# Editing a nanobody against the chaperone DnaJ

The surface this nanobody covers on DnaJ, a molecular chaperone from Desulfovibrionaceae, is built from helices, a strand and nearby loops, and mixes hydrophobic side chains with acidic ones. The target sequence may represent a single domain of the protein.

Target: MRWYGIDDLSAEDTARLAQALKDMELSSGMDGLYWLPVPEARLSPVQREHQADCGPYVLGLELEEHSLRLELLVRARGRLRCDCVHYAGPELRAHMIAYLEQLLVDLGITG

Starting nanobody: QVQLQESGGGLVQPGGSLRLSCAASGFRIILNAMSWVRQAPGEGREWVSSIIPAFDVTYYADSVKGRFTIARDNVKNTLYLLMDSLKSDDTAVYYCARGKPFDRMDSWGQGTQVTVSS

Folding the sequences together gives this model.
């Protein structure tokens, strides 16, 4: 799995999510793009080994007016290329998606 | 009414383990930083660990790193502290709180006693 997406959100719902992500201080500095931190305990062994040089590690969340898209590639913000950049494994993927879904529920975003 | 209620404390031998729980009501923990803080007899409060509303990223005091694990169940609205390899220096009343160090911490619970003795 390389992406997780929701395509049928209202503009009001995406605005509410964007505000929550800004309040969590997850803004990337680019409109509609947010960096979701990967908790240290959920890093792969190579990512944990590299985190001082290559970290922090993040997933990119893109918000548009009516949709969201979560890229499941774990990006290393400290380096452009490294063996530590790889897709989220099943456990990390499940954590990040479940957290995002519960956040939507708690914000009243259900489509 | 915002409320926090700690439980799970007790008497344990050095090297033992405990799991503390903190049930939250009146707010959603997924939207808030949450912390454990402890206070030994005659001491000030010492921050132990925090979990932040950024996909459950965690932070630990150096004195507990590698031995304690903060976690939360955002569905059940409950915060946990899994304590392993307990030492006598860990003896304290443990509180959960909404917030993290260098920000406002509020909504403190009543505390749960942990006693580590041989």

Every structure and binding outcome here is computed, not measured. Residues are numbered sequentially along each chain, with no antibody numbering scheme. Each variant edits the parent sequence, meaning the best nanobody so far, and is compared with it.

## Ile30 to Gly, Val57 to Leu

The binder's Ile30, in CDR1, lies against target Tyr99, Gln102, Leu103 and Asp106, while Val57, in CDR2, meets target Pro37 and Pro39. Does the variant with Gly30 and Leu57 enhance predicted binding?

Result: No, it greatly reduces predicted binding, and no reliable pose emerges. Glycine may remove useful packing and loosen the loop, but the two edits cannot be judged separately.

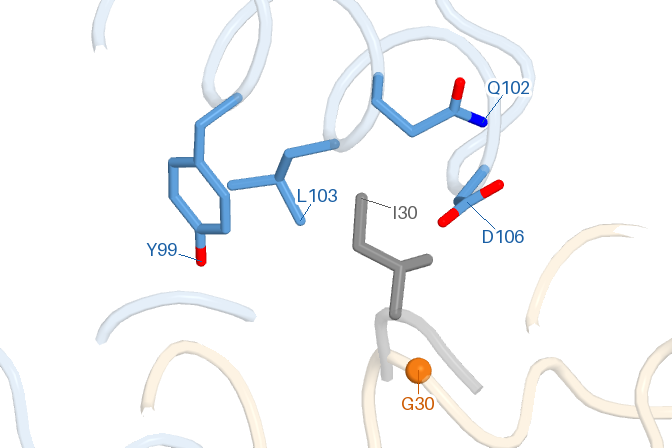
Ile30 to Gly, with the old side chain gray, the new residue orange, and target Tyr99, Gln102, Leu103 and Asp106 blue. In every panel, a dashed line is a polar contact in that particular model; only those that persist from model to model count as bonds in the text.

## Leu31 to Phe, Ala33 to Arg, Phe102 to Lys

The binder's Leu31 only grazes target Met24, Leu103 and Leu107, and its Ala33 and Phe102 make no lasting contact. True or false: these edits make the nanobody a weaker predicted binder.

Result: False, it is predicted to become much stronger, and this variant becomes the parent sequence. Phe31 nestles among target Ala20, Leu103, Asp106 and Leu107. Arg33 lies along target Met24 and Glu25 and forms a backbone-to-backbone hydrogen bond with Asp23. Lys102 stays off the interface.

The pose shifts, bringing binder Ile52 and Ala54 onto target Met24 and breaking the salt bridge from binder Arg28 to target Asp106. The fuller CDR1 packing probably outweighs that loss.

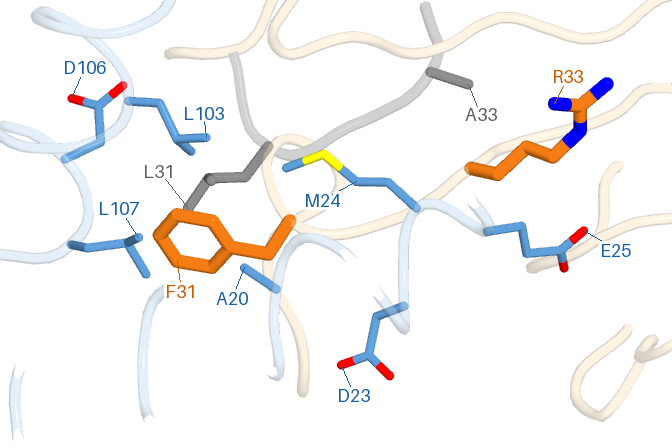
Leu31 to Phe and Ala33 to Arg, with target Ala20, Asp23, Met24, Glu25, Leu103, Asp106 and Leu107.

## Phe31 to Gly

The binder's Phe31 rests on target Ala20, Leu103, Asp106 and Leu107. Does replacing it with glycine help or hurt?

Result: It hurts predicted binding. Gly31 merely skims target Ala20, Asp23 and Met24, and binder Arg33 loses its backbone bond to Asp23. Binder Arg28 regains its salt bridge, but that apparently cannot replace a ring covering a largely hydrophobic patch.

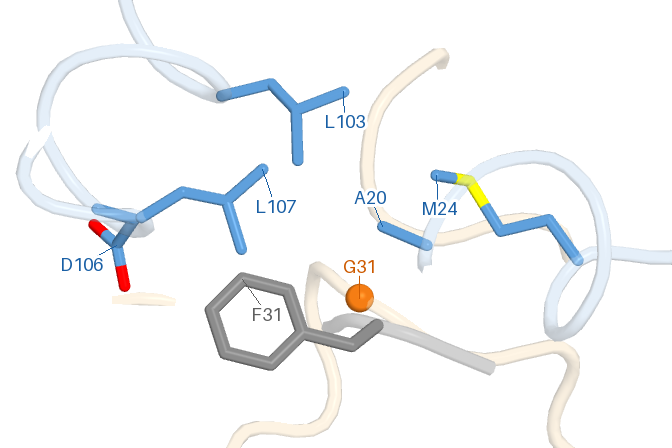
Phe31 to Gly, beside target Ala20, Met24, Leu103, Asp106 and Leu107.

## Phe31 to Gly, Asn32 to Ser, Arg33 to Ala

In the parent sequence, Phe31 covers that patch, Asn32 brushes target Asp23 and Met24, and Arg33 engages target Asp23 through Glu25. What's the binding verdict on shrinking all three?

Result: Unfavorable, with much weaker predicted binding. Gly31 and Ser32 hardly reach the target, and Ala33 keeps only target Met24. The drop is larger than with Gly31 alone, plausibly because arginine's contacts go too, though Ser32 may contribute.

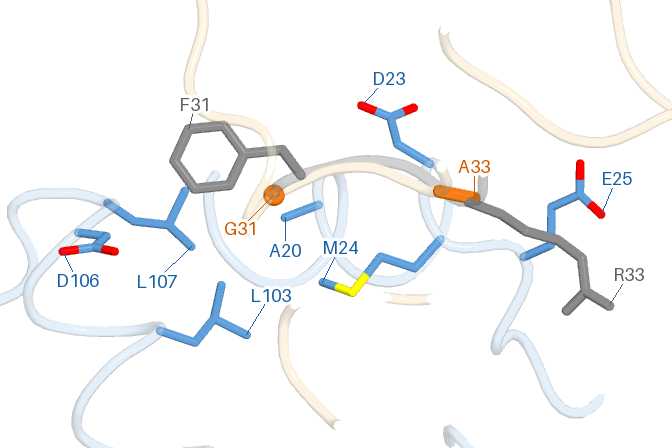
Phe31 to Gly and Arg33 to Ala, near target Ala20, Asp23, Met24, Glu25 and Leu107.

## Ala54 to Met, Lys100 to Tyr

The binder's Ala54 touches target Met24. Its Lys100, in CDR3, leans on target Glu25 and hydrogen-bonds to it through the backbone. How would you characterize the effect of these edits?

Result: Unfavorable, as modelled binding suffers greatly. Met54 adds contacts with target Leu103 and Asp106, and Tyr100 keeps only the backbone bond. Meanwhile binder Phe31 loses target Ala20, and binder Ile52 loses target Leu26, suggesting that the added bulk disturbs the existing fit.

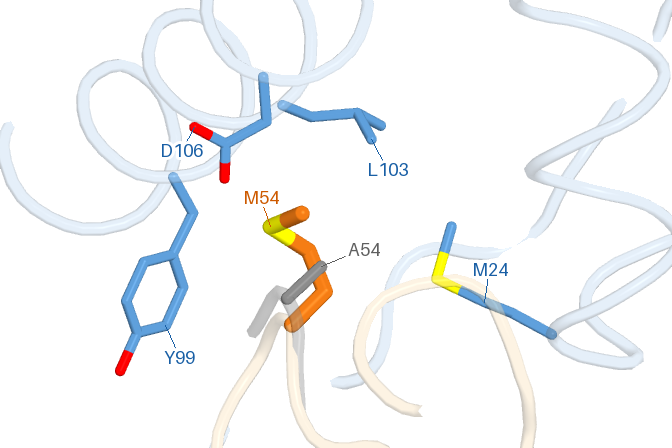
Ala54 to Met, with target Met24, Tyr99, Leu103 and Asp106.

## Arg33 to Tyr, Phe55 to Asn, Asp56 to Leu

The binder's Arg33 holds target Asp23 through Glu25. Its Phe55 sits among target Met24, Leu26, Leu36, Tyr99 and Leu103, and its Asp56 also meets Tyr99. Will the target be bound less tightly after these edits?

Result: Yes, far less tightly by prediction, with no dependable pose. Placing polar asparagine in a hydrophobic cluster is a plausible cause, although the other edits may share the blame.

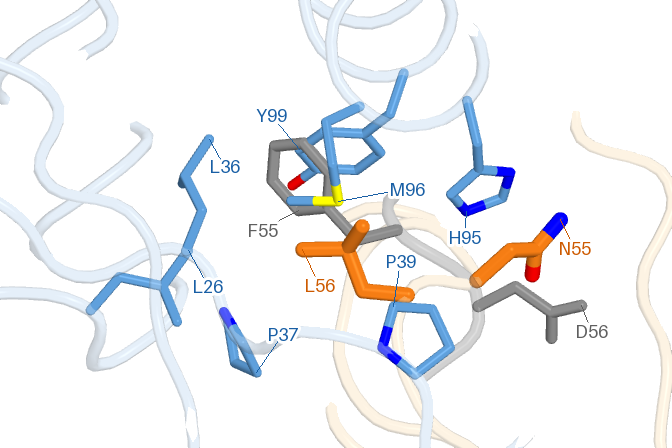
Phe55 to Asn and Asp56 to Leu, near target Leu26, Leu36, Pro37, His95 and Tyr99.

## Lys100 to Gly, Asp103 to Gly

The binder's Lys100 contacts target Glu25, while its Asp103 has no consistent partner. Does the double glycine variant enhance binding?

Result: Yes, it enhances predicted binding, and both edits are carried forward. Gly100 retains the backbone bond to target Glu25, which Gly103 lightly touches. Binder Arg33 gains hydrogen bonds to the backbone of target Met24 and Glu25. The glycines may give arginine room to settle, and removing aspartate may ease repulsion from Glu25.

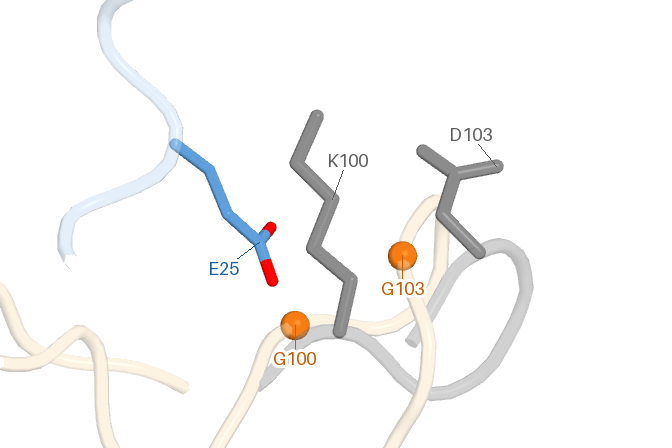
Lys100 to Gly and Asp103 to Gly, beside target Glu25.

## Phe55 to Leu, Asp56 to Asn, Val57 to Ala

The binder's Phe55 occupies the cluster around target Leu26, Asp56 meets target Tyr99, and Val57 covers target Pro37 and Pro39. True or false: these edits weaken binding.

Result: False; predicted binding barely shifts, and the parent sequence stays. Leu55 touches target Pro37 and Tyr99 and makes a backbone hydrogen bond to Tyr99, while Asn56 and Ala57 largely withdraw. Leucine's hydrophobic character and the new bond may offset the lost packing.

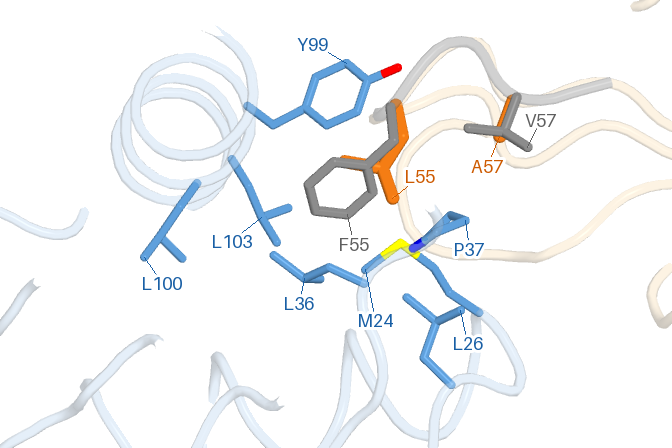
Phe55 to Leu and Val57 to Ala, near target Met24, Leu26, Leu36, Pro37 and Tyr99.

## Ile52 to Ala

The binder's Ile52, in CDR2, presses against target Met24. Does trimming it to alanine help or hurt?

Result: It hurts predicted binding badly, and the nanobody can no longer be placed with confidence. This lone edit suggests that isoleucine's hydrophobic bulk matters, whether by covering Met24 or by supporting the CDR2 loop.

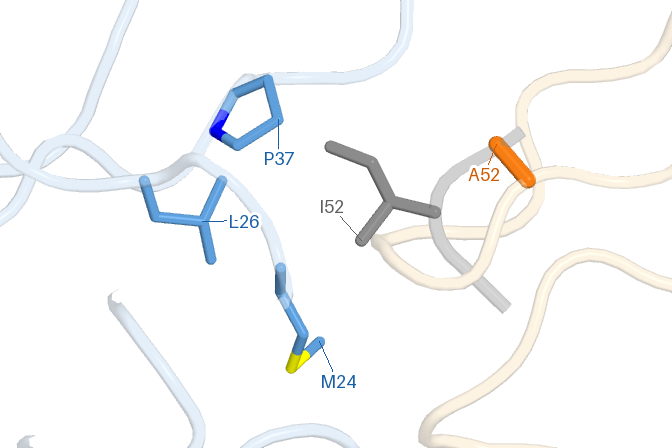
Ile52 to Ala, with target Met24, Leu26 and Pro37.

## Arg28 to Lys, Phe31 to Trp

The binder's Arg28 now has no stable target contact, and Phe31 spans target Ala20, Leu103, Asp106 and Leu107. What's the binding verdict on this pair of edits?

Result: Unfavorable, with far weaker computed binding. Lys28 remains unengaged, Trp31 keeps only target Asp106 and Leu107, and binder Phe55 loses target Leu103. Tryptophan is probably too large to sit as phenylalanine does, though it is not tested alone.

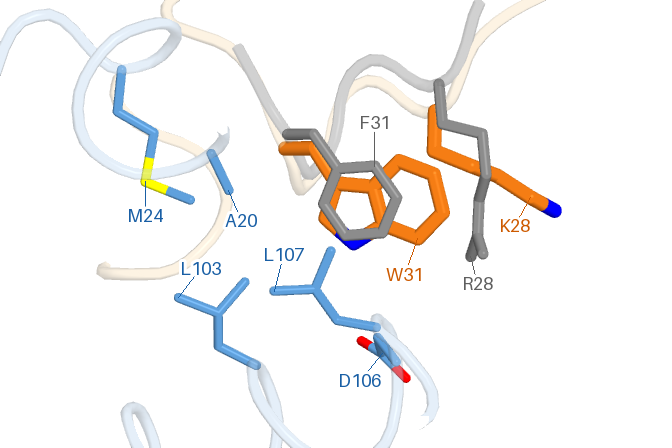
Phe31 to Trp and Arg28 to Lys, with target Ala20, Met24, Leu103, Asp106 and Leu107.

## Phe31 to Tyr, Asp56 to Trp, Gly99 to Tyr

The binder's Phe31 lies on its helical patch, Asp56 rests on target Tyr99, and Gly99 just reaches target Glu25. What effect do these three aromatic replacements have?

Result: An unfavorable one, as predicted binding suffers severely and no convincing pose is found. Burying a hydroxyl at position 31 could be costly, and either of the other rings could crowd the interface.

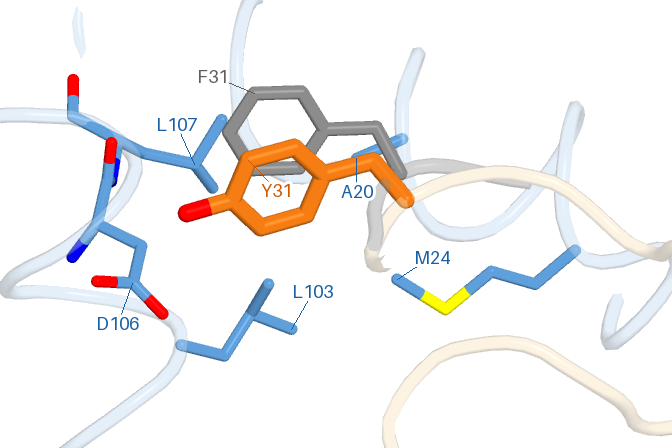
Phe31 to Tyr, laid onto the parent's pose beside target Ala20, Met24, Leu103, Asp106 and Leu107.

## Arg104 to His

The binder's Arg104, in CDR3, makes glancing contact with target Glu25. Will the target be bound less tightly with histidine here?

Result: No, it is predicted to be bound about equally tightly, and the edit is not kept. His104 also grazes Glu25, while binder Arg33 loses its hydrogen bond to that residue's backbone. Position 104 seems peripheral.

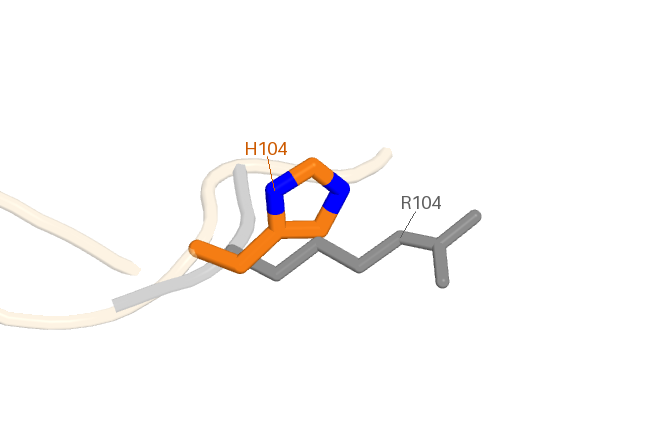
Arg104 to His, with no target residue near enough to be drawn.

## Ile30 to Val

The binder's Ile30 now rests against target Asp106 alone. Does the valine variant enhance binding?

Result: Yes, it enhances predicted binding, and Val30 joins the parent sequence. It touches target Met24, Leu103 and Asp106 only faintly, so its contacts do not explain the gain. A slightly smaller branched side chain may let CDR1 seat more comfortably.

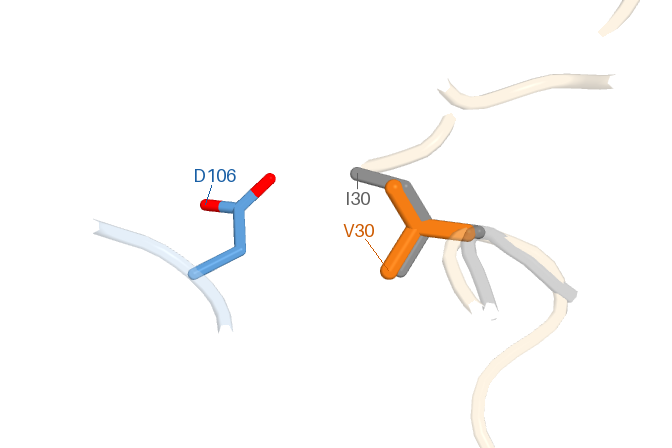
Ile30 to Val, beside target Asp106.

## Asp56 to Gly, Gly100 to Arg, Gly103 to Asp

The binder's Asp56 meets target Tyr99. Its Gly100 bonds through the backbone to target Glu25, which Gly103 brushes. True or false: these edits make the nanobody a weaker binder.

Result: True, it is predicted to become weaker, even though Arg100 forms a salt bridge with target Glu25. Gly56 nearly loses target Tyr99, Asp103 finds no partner, and binder Arg33 loses its bond to the backbone of target Met24. The new charge pair apparently cannot repay these losses.

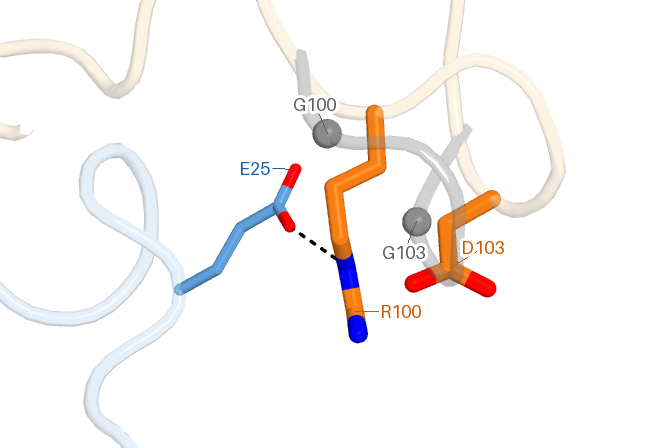
Gly100 to Arg and Gly103 to Asp, beside target Glu25.

## Arg33 to Phe, Asp56 to Asn, Gly103 to Leu

The binder's Arg33 now makes a salt bridge with target Glu25, besides bonding to the backbone of Asp23 and Met24. Its Asp56 touches target Tyr99, and Gly103 skims target Glu25. Do these edits help or hurt?

Result: They hurt modelled binding. Phe33 preserves the packing and the bond to target Asp23, Asn56 stays on target Tyr99, and Leu103 leans on target Glu25. The likely cost is arginine's salt bridge and side-chain hydrogen bond, which a phenyl ring cannot supply.

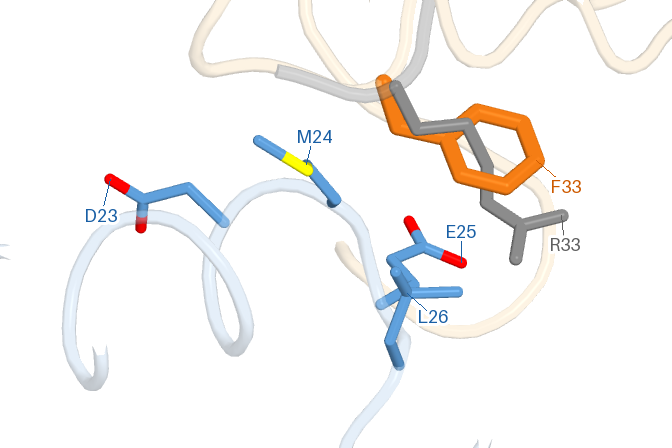
Arg33 to Phe, with target Asp23, Met24, Glu25 and Leu26.

## Phe31 to Leu, Arg33 to Ala

The binder's Phe31 covers target Ala20, Leu103, Asp106 and Leu107, and Arg33 grips target Asp23 through Glu25. What's the binding verdict on restoring both starting residues?

Result: Unfavorable, with much weaker binding expected. Leu31 reaches only target Leu107. Ala33 keeps the bond to target Asp23 and touches Glu25, but has no salt bridge. Binder Ile52, Ala54 and Phe55 all leave target Met24, suggesting that the CDR1 pair also positions CDR2.

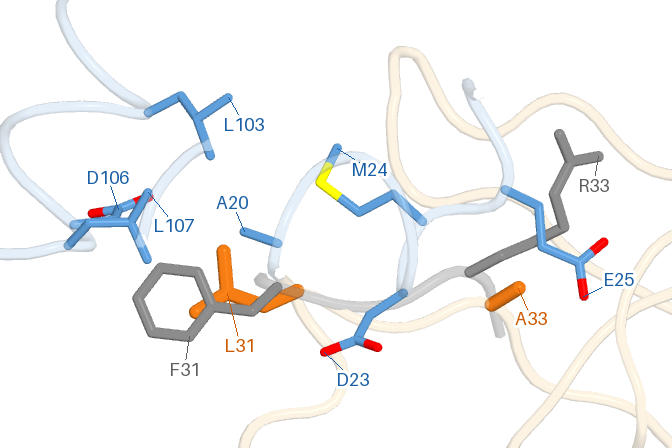
Phe31 to Leu and Arg33 to Ala, near target Ala20, Asp23, Met24, Glu25 and Leu107.

## Phe31 to Val, Arg33 to Tyr, Gly100 to His

The binder's Phe31 fills the helical patch, while its Arg33 and Gly100 both engage target Glu25. How would you characterize this variant's effect on binding?

Result: Unfavorable, as predicted binding suffers. Val31 keeps target Ala20 and Leu107 but misses Leu103 and Asp106. Tyr33 and His100 both touch target Glu25, without the former salt bridge or backbone bond to it. Thinner packing and lost polar contacts probably both contribute.

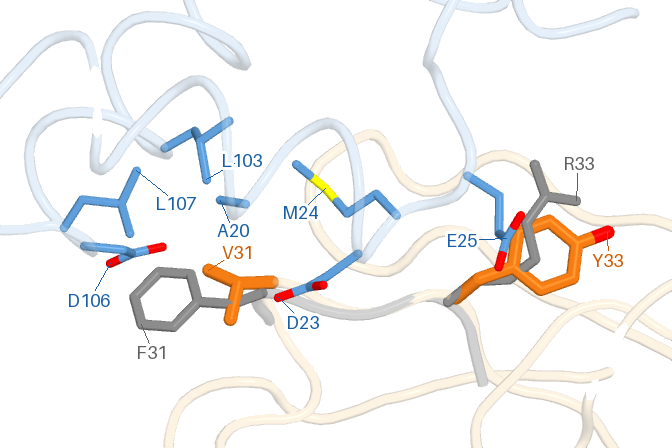
Phe31 to Val and Arg33 to Tyr, near target Ala20, Asp23, Met24, Glu25 and Leu107.

## Gly99 to Glu

The binder's Gly99 sits just within reach of target Glu25. Will the target be bound less tightly with glutamate here?

Result: Yes, much less tightly according to the prediction. Glu99 presses against target Glu25, bringing two negative charges together. Binder Arg33 loses its salt bridge and its bond to target Asp23, and binder Phe31 loses target Ala20. Repulsion, perhaps with crowding, is the likely cause.

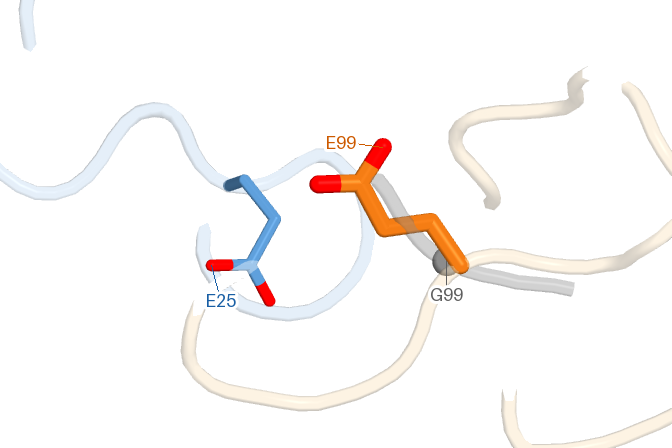
Gly99 to Glu, beside target Glu25.

## The resulting design

The best design overall is the Ile30 to Val variant, which also carries Leu31 to Phe, Ala33 to Arg, Lys100 to Gly, Phe102 to Lys and Asp103 to Gly. It is predicted to bind far better than the starting nanobody, with a confidently modelled interface.

Final nanobody: QVQLQESGGGLVQPGGSLRLSCAASGFRIVFNRMSWVRQAPGEGREWVSSIIPAFDVTYYADSVKGRFTIARDNVKNTLYLLMDSLKSDDTAVYYCARGGPKGRMDSWGQGTQVTVSS

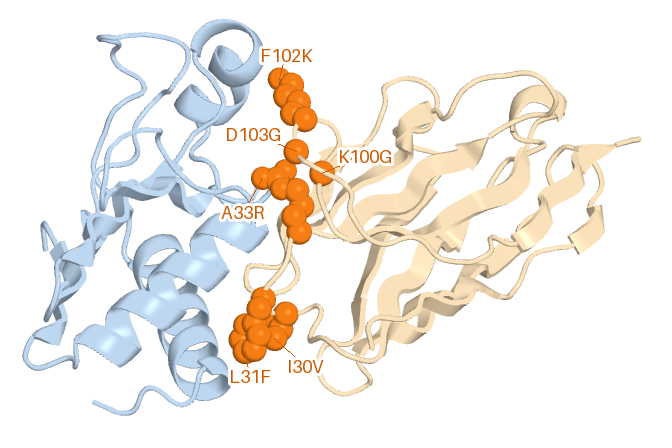
The whole final complex, with the target pale blue, the binder pale orange and side chains that differ from the start as orange spheres.

## What does this target want from a binder?

The predictions favor hydrophobic packing around target Met24, beside precise polar contacts at Asp23 through Glu25. In the binder's CDR1, that means phenylalanine at 31, since variants with smaller or larger residues fare worse, and arginine at 33 to bond with the target backbone and pair with Glu25. Valine is preferred to isoleucine at 30.

In CDR2, they favor isoleucine at 52, probably a small residue at 54, and a hydrophobic one at 55, where leucine is tolerated alongside edits at 56 and 57. In CDR3, they favor glycines at 99, 100 and 103, with the backbone of 100 bonding to target Glu25.

They disfavor negative charge next to Glu25, cutting back the side chains at 31 or 52, and added bulk that wins new contacts at the expense of established ones.